Substitutions in a nanobody against a Saccharophagus degradans carrier protein

The target was the carrier domain-containing protein from Saccharophagus degradans.

Target sequence: MSEEIKEVVAEIFIEVFEWDTLPPVESIDQSTISNWDSMKQLSLVTAIESEFEIAFSLDTAIAITSFNKAVEAVVAHLA

Starting nanobody, numbered sequentially along the chain: QVQLQESGGGLVQAGGSLRLSCAASGSPVSTNTMGWYRQAPGKEREFVAGIGILGITNYADSVKGRFTISRDNAKNTVYLQMNSLKPEDTAVYYCAVLKRLRGASYIPSESDAEYWGQGTQVTVSS

Structure prediction before any mutation:
Amino acid sequence: MSEEIKEVVAEIFIEVFEWDTLPPVESIDQSTISNWDSMKQLSLVTAIESEFEIAFSLDTAIAITSFNKAVEAVVAHLA
Amino acid sequence: QVQLQESGGGLVQAGGSLRLSCAASGSPVSTNTMGWYRQAPGKEREFVAGIGILGITNYADSVKGRFTISRDNAKNTVYLQMNSLKPEDTAVYYCAVLKRLRGASYIPSESDAEYWGQGTQVTVSS
């Protein structure tokens, strides 16, 4: 389950950021990714919500600031 | 447009081994979920093995422990190592790019594939 969620989240990041290569997942972080602005944040959250059929609280949506936090948010909501 | 070209098929005796290759162009294998399917005469095309963007692998129960999917991102190529081959493994093997998968333990169907190769024949004699 968790591994399958990670695969889907990775695909979403590639789509949103239009990457040709996935960076190391530990480096996928808002502080490291220079073009991760509020529009990208909204796109990420919206895509994750649509894909997993989740409605995140505002606090959760704001906290999705890395690959690992995105995965944690999905896992917690589906648990 | 994505193009997939399989190679490495052929005739092999039961218990033998064969490695299939799938050269991709038009899209990186590193950013796609890739898979192998097979179709025996008179049967539906069925999932064999898949490899995700993070390298997580999935196998049909009938091949688990005998087949290994892998990829070489530098060569933009996916492989299927087939060991301990049985006559029931005889089929045309297809490389595919899969749509986004959902759910835990999901085994892809034919409709989950977006792009297909032309296929390579594998024949296992007894």
């Amino acid at each position: 389950m968790s591994e399958e969620i990670k695969e889907v989240v990775a695909e979403i990041f590639i789509e949103v950021f239009e990457w040709d290569t996935l960076p190391p997942v530990e480096s996928i972080d808002q502080s490291t990714i220079s073009n991760w602005d509020s529009m990208k944040q909204l796109s990420l959250v919206t895509a994750i919500e649509s894909e997993f059929e989740i409605a995140f609280s505002l606090d959760t949506a704001i906290a999705i600031t890395s690959f690992n936090k995105a995965v944690e948010a999905v896992v917690a909501h589906l648990a | 447009q994505v193009q997939l070209q399989e190679s490495g098929g052929g005739l092999v005796q039961a218990g033998g081994s064969l490695r299939l290759s799938c050269a991709a162009s038009g899209s990186p294998v590193s950013t796609n979920t890739m898979g192998w399917y097979r179709q025996a005469p008179g049967k539906e095309r069925e999932f064999v093995a898949g490899i995700g963007i993070l390298g997580i692998t999935n196998y049909a129960d009938s091949v688990k422990g005998r087949f290994t999917i892998s990829r070489d991102n530098a060569k933009n190529t996916v492989y299927l190592q087939m060991n301990s081959l049985k006559p029931e493994d005889t089929a045309v093997y297809y490389c595919a790019v899969l749509k986004r998968l959902r759910g835990a333990s999901y085994i892809p169907s034919e409709s989950d594939a977006e792009y297909w190769g032309q296929g390579t024949q594998v024949t296992v004699s007894s």

All structures and outcomes described here are computed predictions that have not been checked by experiment.

The first step was R100K, in CDR3. The nanobody's Arg100 lay against target Val8, Glu11 and Glu51 and formed salt bridges with Glu11, Glu15 and Glu51. R100K was a predicted loss for binding, and the starting design remained the running best. The variant could not be placed on the target with confidence. Lysine kept the positive charge, so what mattered was probably arginine's broad guanidinium group, which can engage several carboxylates at once.

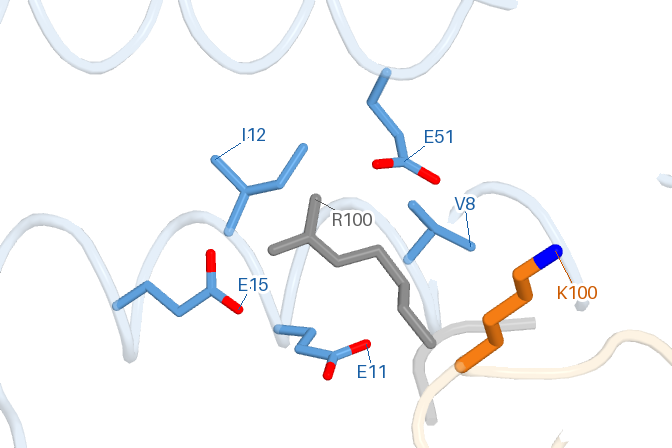
R100K laid onto the earlier design's pose, with the old side chain in gray, the new one in orange, and target Val8, Glu11, Ile12, Glu15 and Glu51 in blue. These views use one predicted model apiece and draw its polar contacts as dashes; the description keeps to bonds found in a majority of the models.

Next came G52F, in CDR2, where the glycine only grazed target Glu7. All told, the G52F variant was predicted to bind more weakly, and it was dropped. No reliable complex emerged, but a rigid, nonpolar ring may have been a poor neighbour for the acidic side chain.

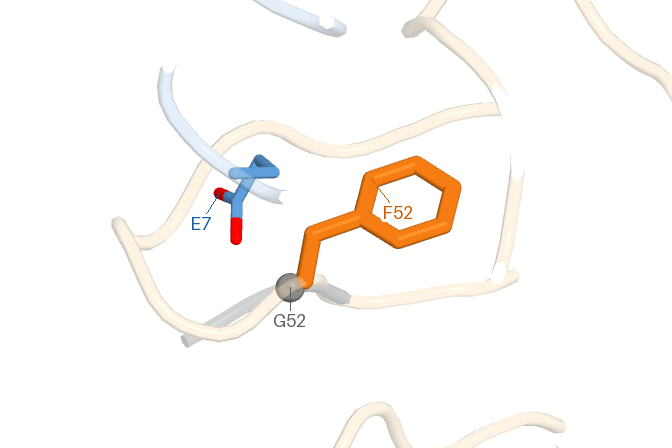
G52F superimposed on the earlier pose, beside target Glu7.

I56K changed a CDR2 isoleucine that rested on target Glu3 and Glu7 and had a backbone hydrogen bond to Glu7. When modelled, it appeared to impair binding and was not kept. The binding geometry became uncertain. Although lysine would seem to complement those glutamates, isoleucine's branched hydrocarbon may have served better by covering their aliphatic stems and steadying the loop.

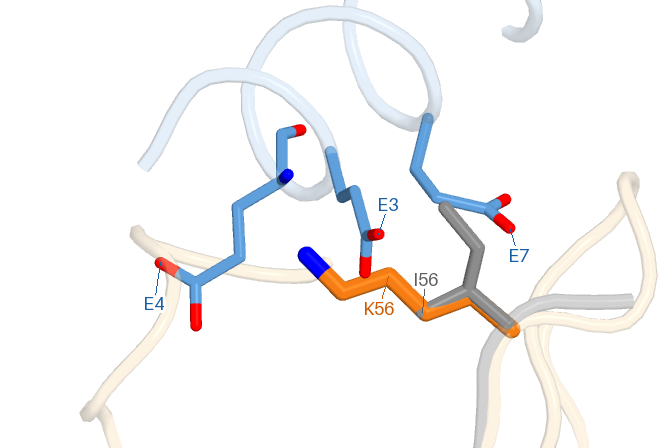
I56K overlaid on the earlier pose, with target Glu3, Glu4 and Glu7.

In the same loop, L54T replaced a leucine that sat against Lys6, Glu7 and Ala10 on a target helix, with its backbone hydrogen-bonded to Glu7. The substitution was a computed loss for binding, so leucine stayed. The variant found no convincing position on the target. Threonine is shorter and more polar, and probably could not cover the same stretch of helix.

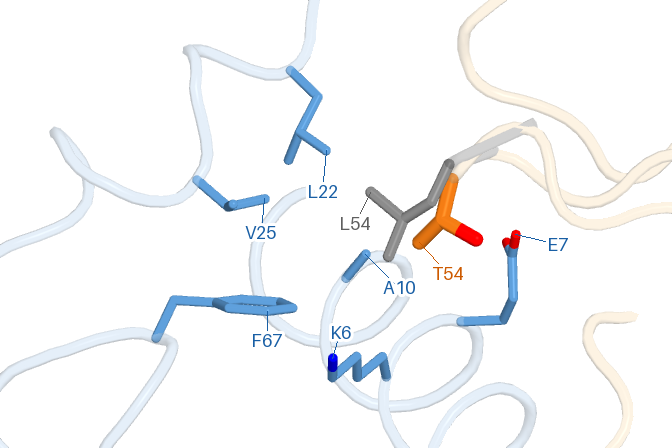
L54T laid onto the earlier pose, among target Lys6, Glu7, Ala10, Leu22, Val25 and Phe67.

L101K returned to CDR3, at a leucine in only glancing contact with target Val8 and Glu51. On balance, the variant was expected to bind about as well as the running best, which it did not replace. The lysine brushed target Val8, Glu11 and Glu51 without forming a salt bridge, and the nanobody's Arg100 lost its packing against Val8. Merely bringing a positive charge near the acidic surface was apparently not enough.

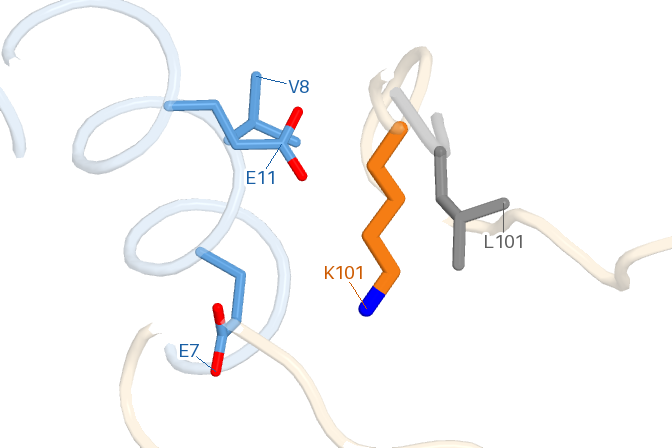
L101K with target Glu7, Val8 and Glu11.

The following step combined G52N/L54H in CDR2. Gly52 had skimmed target Glu7, while Leu54 had contacted Lys6, Glu7 and Ala10. In the model the pair appeared to weaken binding, and neither was retained. There was no dependable structure to inspect. Losing the leucine's nonpolar surface was a plausible cause, though this step could not separate the substitutions.

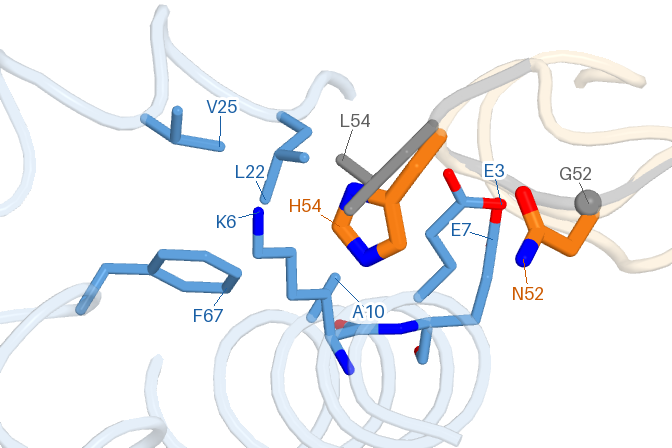
G52N/L54H superimposed on the earlier pose, with target residues including Glu3, Lys6, Glu7 and Ala10.

G55S added a small side chain to CDR2, where the glycine made marginal contact with target Glu7. It was predicted to be roughly binding-neutral, and the running best was unchanged. Serine touched Glu7 just as lightly, while the nanobody's Arg100 no longer lay against target Val8. The loop seemed to tolerate a small polar residue here without gaining anything from it.

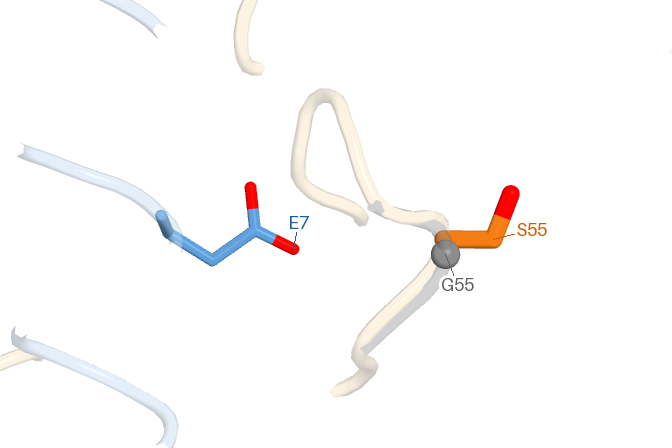
G55S beside target Glu7.

G55I put a larger side chain in place of the same glycine near target Glu7. Overall, this variant was computed to bind more weakly and was set aside. Its placement on the target was unresolved. Since serine had been tolerated, the likely difficulty was isoleucine's bulk or beta branching, which could distort a turn whose backbone bonded to Glu7.

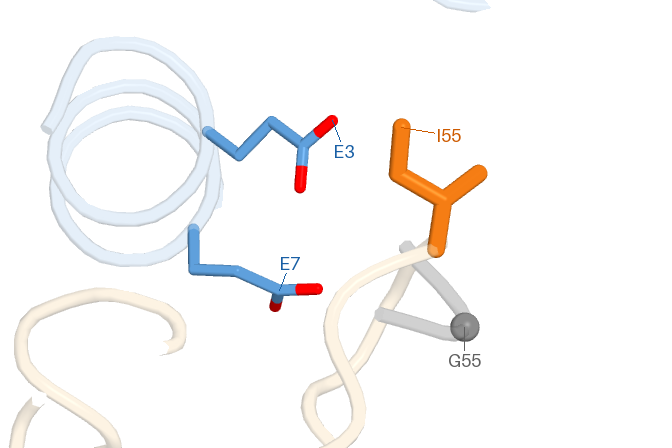
G55I overlaid on the earlier pose, with target Glu3 and Glu7.

L54N/R102Y altered CDR2 and CDR3 together. Leu54 had covered target Lys6, Glu7 and Ala10, whereas Arg102 had scarcely reached target Glu51. Modelling suggested that the combination impaired binding, and the starting design still stood. No well-defined complex was obtained. Another polar replacement for Leu54 fitted the earlier pattern, but removing a positive charge near Glu51 could also have contributed.

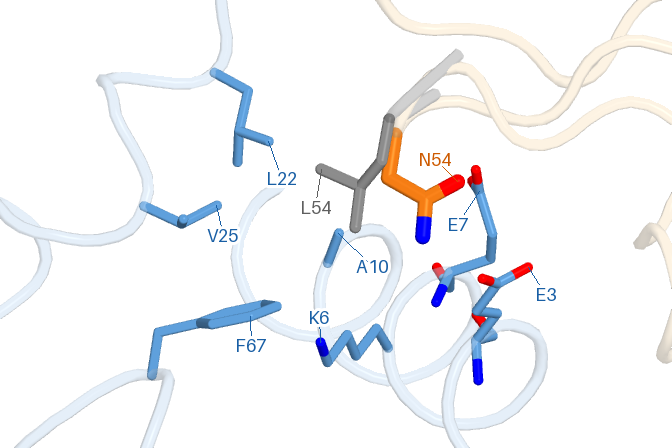
L54N laid onto the earlier pose, with target residues including Lys6, Glu7, Ala10 and Leu22.

S30R lay in CDR1, at a serine with no lasting contact with the target. The substitution was a predicted loss for binding and was discarded. The variant had no trustworthy bound position, and the contacts did not explain why.

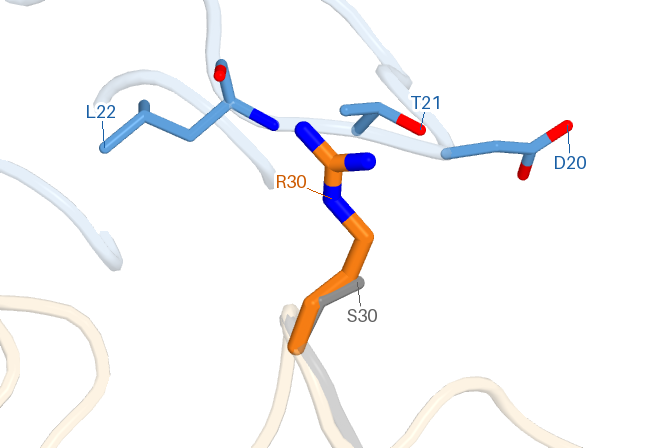
S30R superimposed on the earlier pose, near target Asp20, Thr21 and Leu22.

G103F lay in CDR3, at a glycine that likewise had no persistent target contact. All told, the G103F variant was predicted to bind more strongly, and it became the running best. The new ring settled against target Ile5, Val8, Phe52 and Leu78, and the residue made a backbone hydrogen bond with Glu51. Elsewhere in the nanobody, Leu101 gained a backbone hydrogen bond to target Glu11, Arg100 exchanged packing against Val8 for packing against Glu15, and Thr31 lost contact with Ile14. The gain most likely came from burying a hydrophobic patch that glycine had no means of reaching.

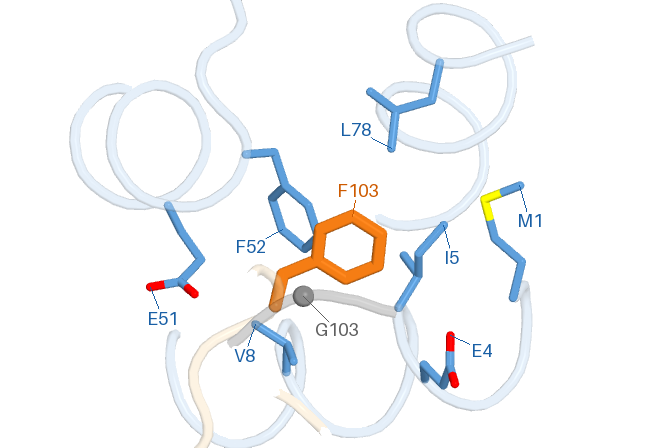
G103F with the old binder laid onto the new pose, among target residues including Ile5, Val8, Glu51, Phe52 and Leu78.

With Phe103 in place, R100Q replaced the CDR3 arginine, which now leaned on target Glu11 and Glu15 and formed salt bridges with Glu15 and Glu51. As modelled, it appeared to impair binding, so arginine was retained. Glutamine still lay against Glu11 but made no salt bridges, and the nanobody's Thr31 regained target Ile14. Together with the lysine result, this suggested that the site needed both the charge and the shape of arginine.

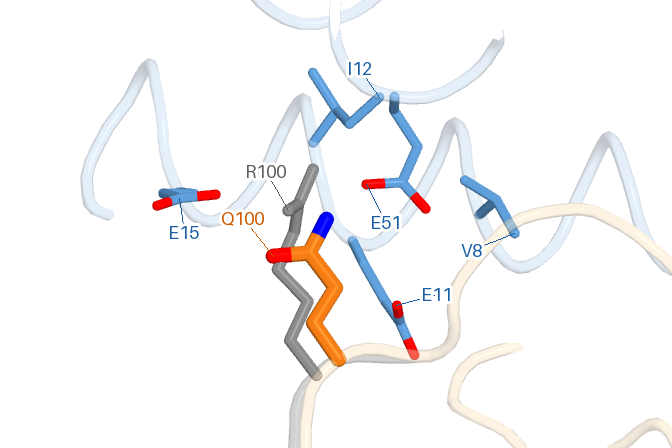
R100Q with target Val8, Glu11, Ile12, Glu15 and Glu51.

I53V shortened a CDR2 side chain that rested on target Glu11 and Ile14, at a residue with a backbone hydrogen bond to Glu7. I53V was a computed gain for binding and joined G103F in the running best. Valine preserved those contacts and added target Ala10. The nanobody's Thr31 recovered its contact with target Ile14, and Arg100 shifted its packing from Glu15 to Ile12. The smaller side chain, still branched and nonpolar, may have let the loop sit more snugly on the helix.

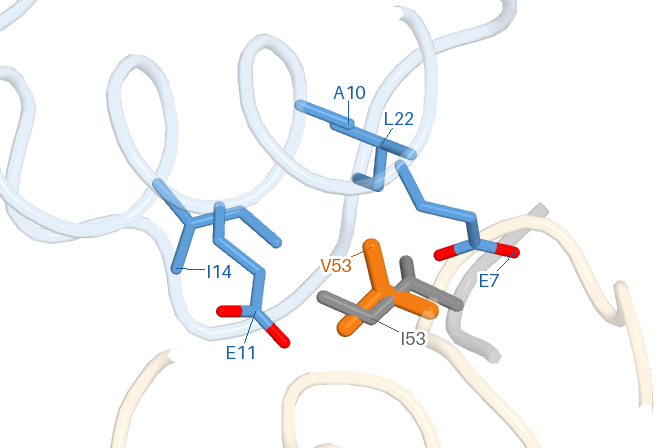
I53V with target Glu7, Ala10, Glu11, Ile14 and Leu22.

G52R/A104R introduced arginines into CDR2 and CDR3. Gly52 still only grazed target Glu7, and Ala104 had no consistent partner. Taken as a whole, the variant was expected to bind more strongly, and both substitutions entered the running best. Arg52 stretched along target Glu7 and formed a salt bridge with Glu11, while Arg104 made a backbone hydrogen bond with target Glu4. Packing was lost between the nanobody's Val53 and target Ala10, and between its Tyr106 and target Glu4. Position 52 could therefore hold a large residue in this background, and a flexible, positive one plausibly suited the glutamates better than phenylalanine had. Neither arginine was tried alone, however, so the credit belonged to the pair.

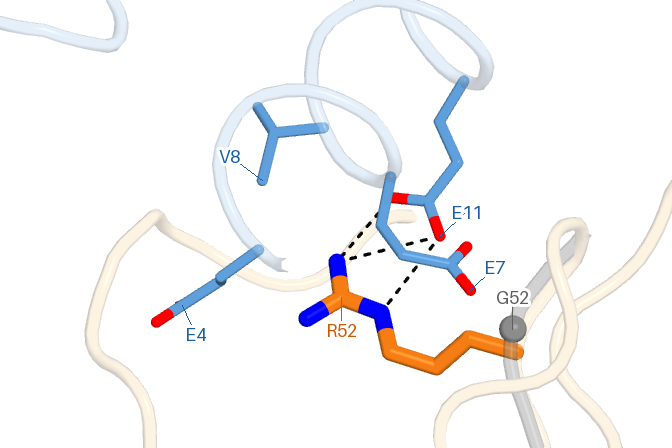
G52R with target Glu4, Glu7, Val8 and Glu11.

T31A/F103L came next. In CDR1, Thr31 touched target Ile14 and the loop residues Asp20 and Thr21. In CDR3, Phe103 now contacted target Glu4, Ile5, Glu51, Phe52 and Leu78 and kept its backbone hydrogen bond with Glu51. The modelled pair appeared to impair binding severely and was not carried forward. Alanine held only Ile14. Leucine kept Glu4, Ile5 and Phe52 but lost Leu78 and Glu51, hydrogen bond included, and the nanobody's Arg104 lost its bond to Glu4. The smaller side chains probably left both ends of the interface less well covered, although the share due to each was unknown.

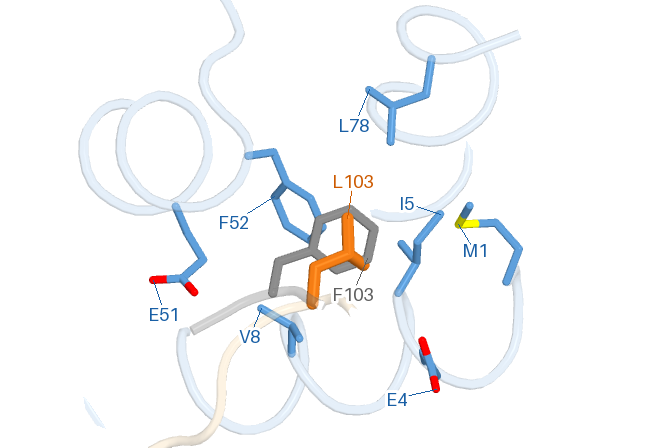
F103L among target residues including Glu4, Ile5, Glu51, Phe52 and Leu78.

L54H was then made on its own, at the CDR2 leucine that still lay on target Lys6, Glu7 and Ala10 and hydrogen-bonded to Glu7 through its backbone. It was a large predicted loss for binding, and the running best stood. The variant could not be positioned reliably. Histidine was thus harmful in this background without the accompanying G52N, probably because a flat, polar ring could not reproduce leucine's aliphatic fit.

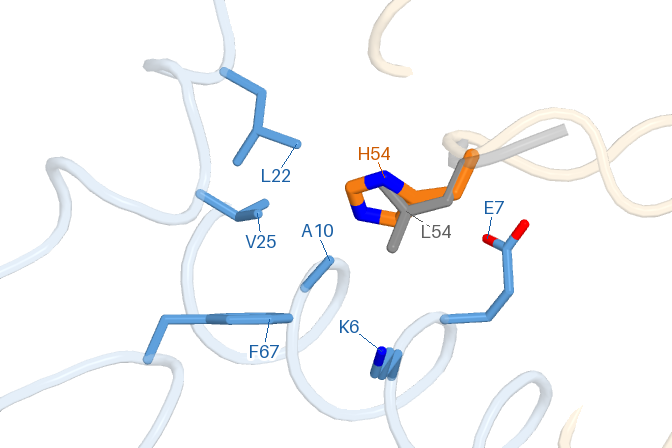
L54H overlaid on the earlier pose, with target Lys6, Glu7, Ala10, Leu22, Val25 and Phe67.

R100W placed an indole in CDR3, where arginine lay against target Glu11 and paired with Glu15 and Glu51. In sum, the variant was predicted to bind far more weakly and was rejected. No credible bound arrangement emerged. Tryptophan is bulky and uncharged, so it presumably crowded the glutamates while offering them no countercharge.

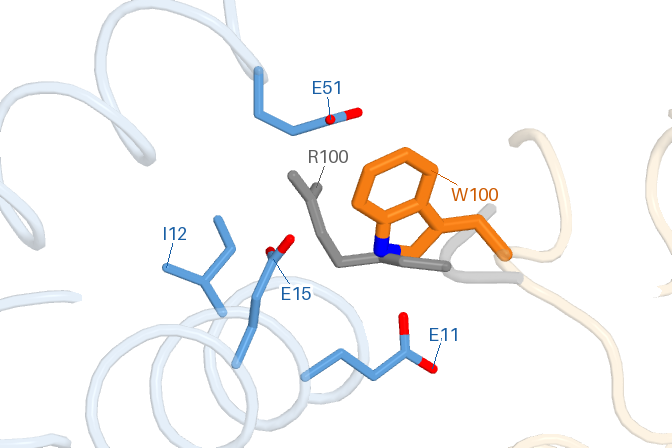
R100W laid onto the earlier pose, with target Glu11, Ile12, Glu15 and Glu51.

The best design overall carried G52R/I53V/G103F/A104R. It was predicted to bind far better than the starting nanobody, with moderate confidence in the modelled interface.

Final sequence: QVQLQESGGGLVQAGGSLRLSCAASGSPVSTNTMGWYRQAPGKEREFVAGIRVLGITNYADSVKGRFTISRDNAKNTVYLQMNSLKPEDTAVYYCAVLKRLRFRSYIPSESDAEYWGQGTQVTVSS

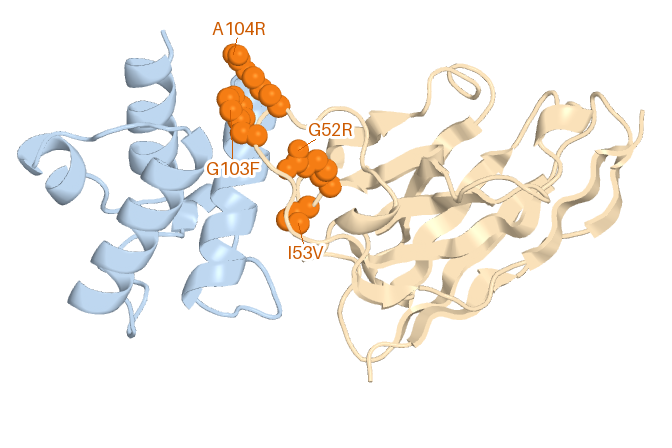
The whole final complex, with the target in pale blue, the nanobody in pale orange, and side chains that differ from the start as orange spheres.

The predictions favored a binder that met this target's acidic helical surface with well-placed arginines and covered the adjoining hydrophobic patch. In CDR3, that meant arginine at position 100 to bridge target Glu15 and Glu51, a role that lysine, glutamine and tryptophan did not fill. It also meant a large hydrophobic residue at 103, with phenylalanine the best of those tried, against target Ile5, Phe52 and Leu78. The nanobody's Arg102 added a salt bridge to target Glu51 in the final model, and arginines at 52 and 104 were favored as a pair, reaching target Glu11 and Glu4 respectively.

In CDR2, the predictions favored aliphatic side chains, namely Val53, Leu54 and Ile56, with glycine or serine at 55. In the final model, the backbone of this whole stretch hydrogen-bonded to target Glu7. CDR1 completed the interface, with Pro28 against target Asp20, Thr31 against Ile14, Asp20 and Thr21, and Thr33 hydrogen-bonded to Glu11.

The nanobody substitutions to avoid, by the same predictions, were polar residues at 54, phenylalanine at 52, a bulky branched residue at 55, and shrinking 31 and 103 together. Positive charge was no general remedy either: lysine at 101 brought no computed benefit, and lysine at 56 and arginine at 30 each weakened predicted binding.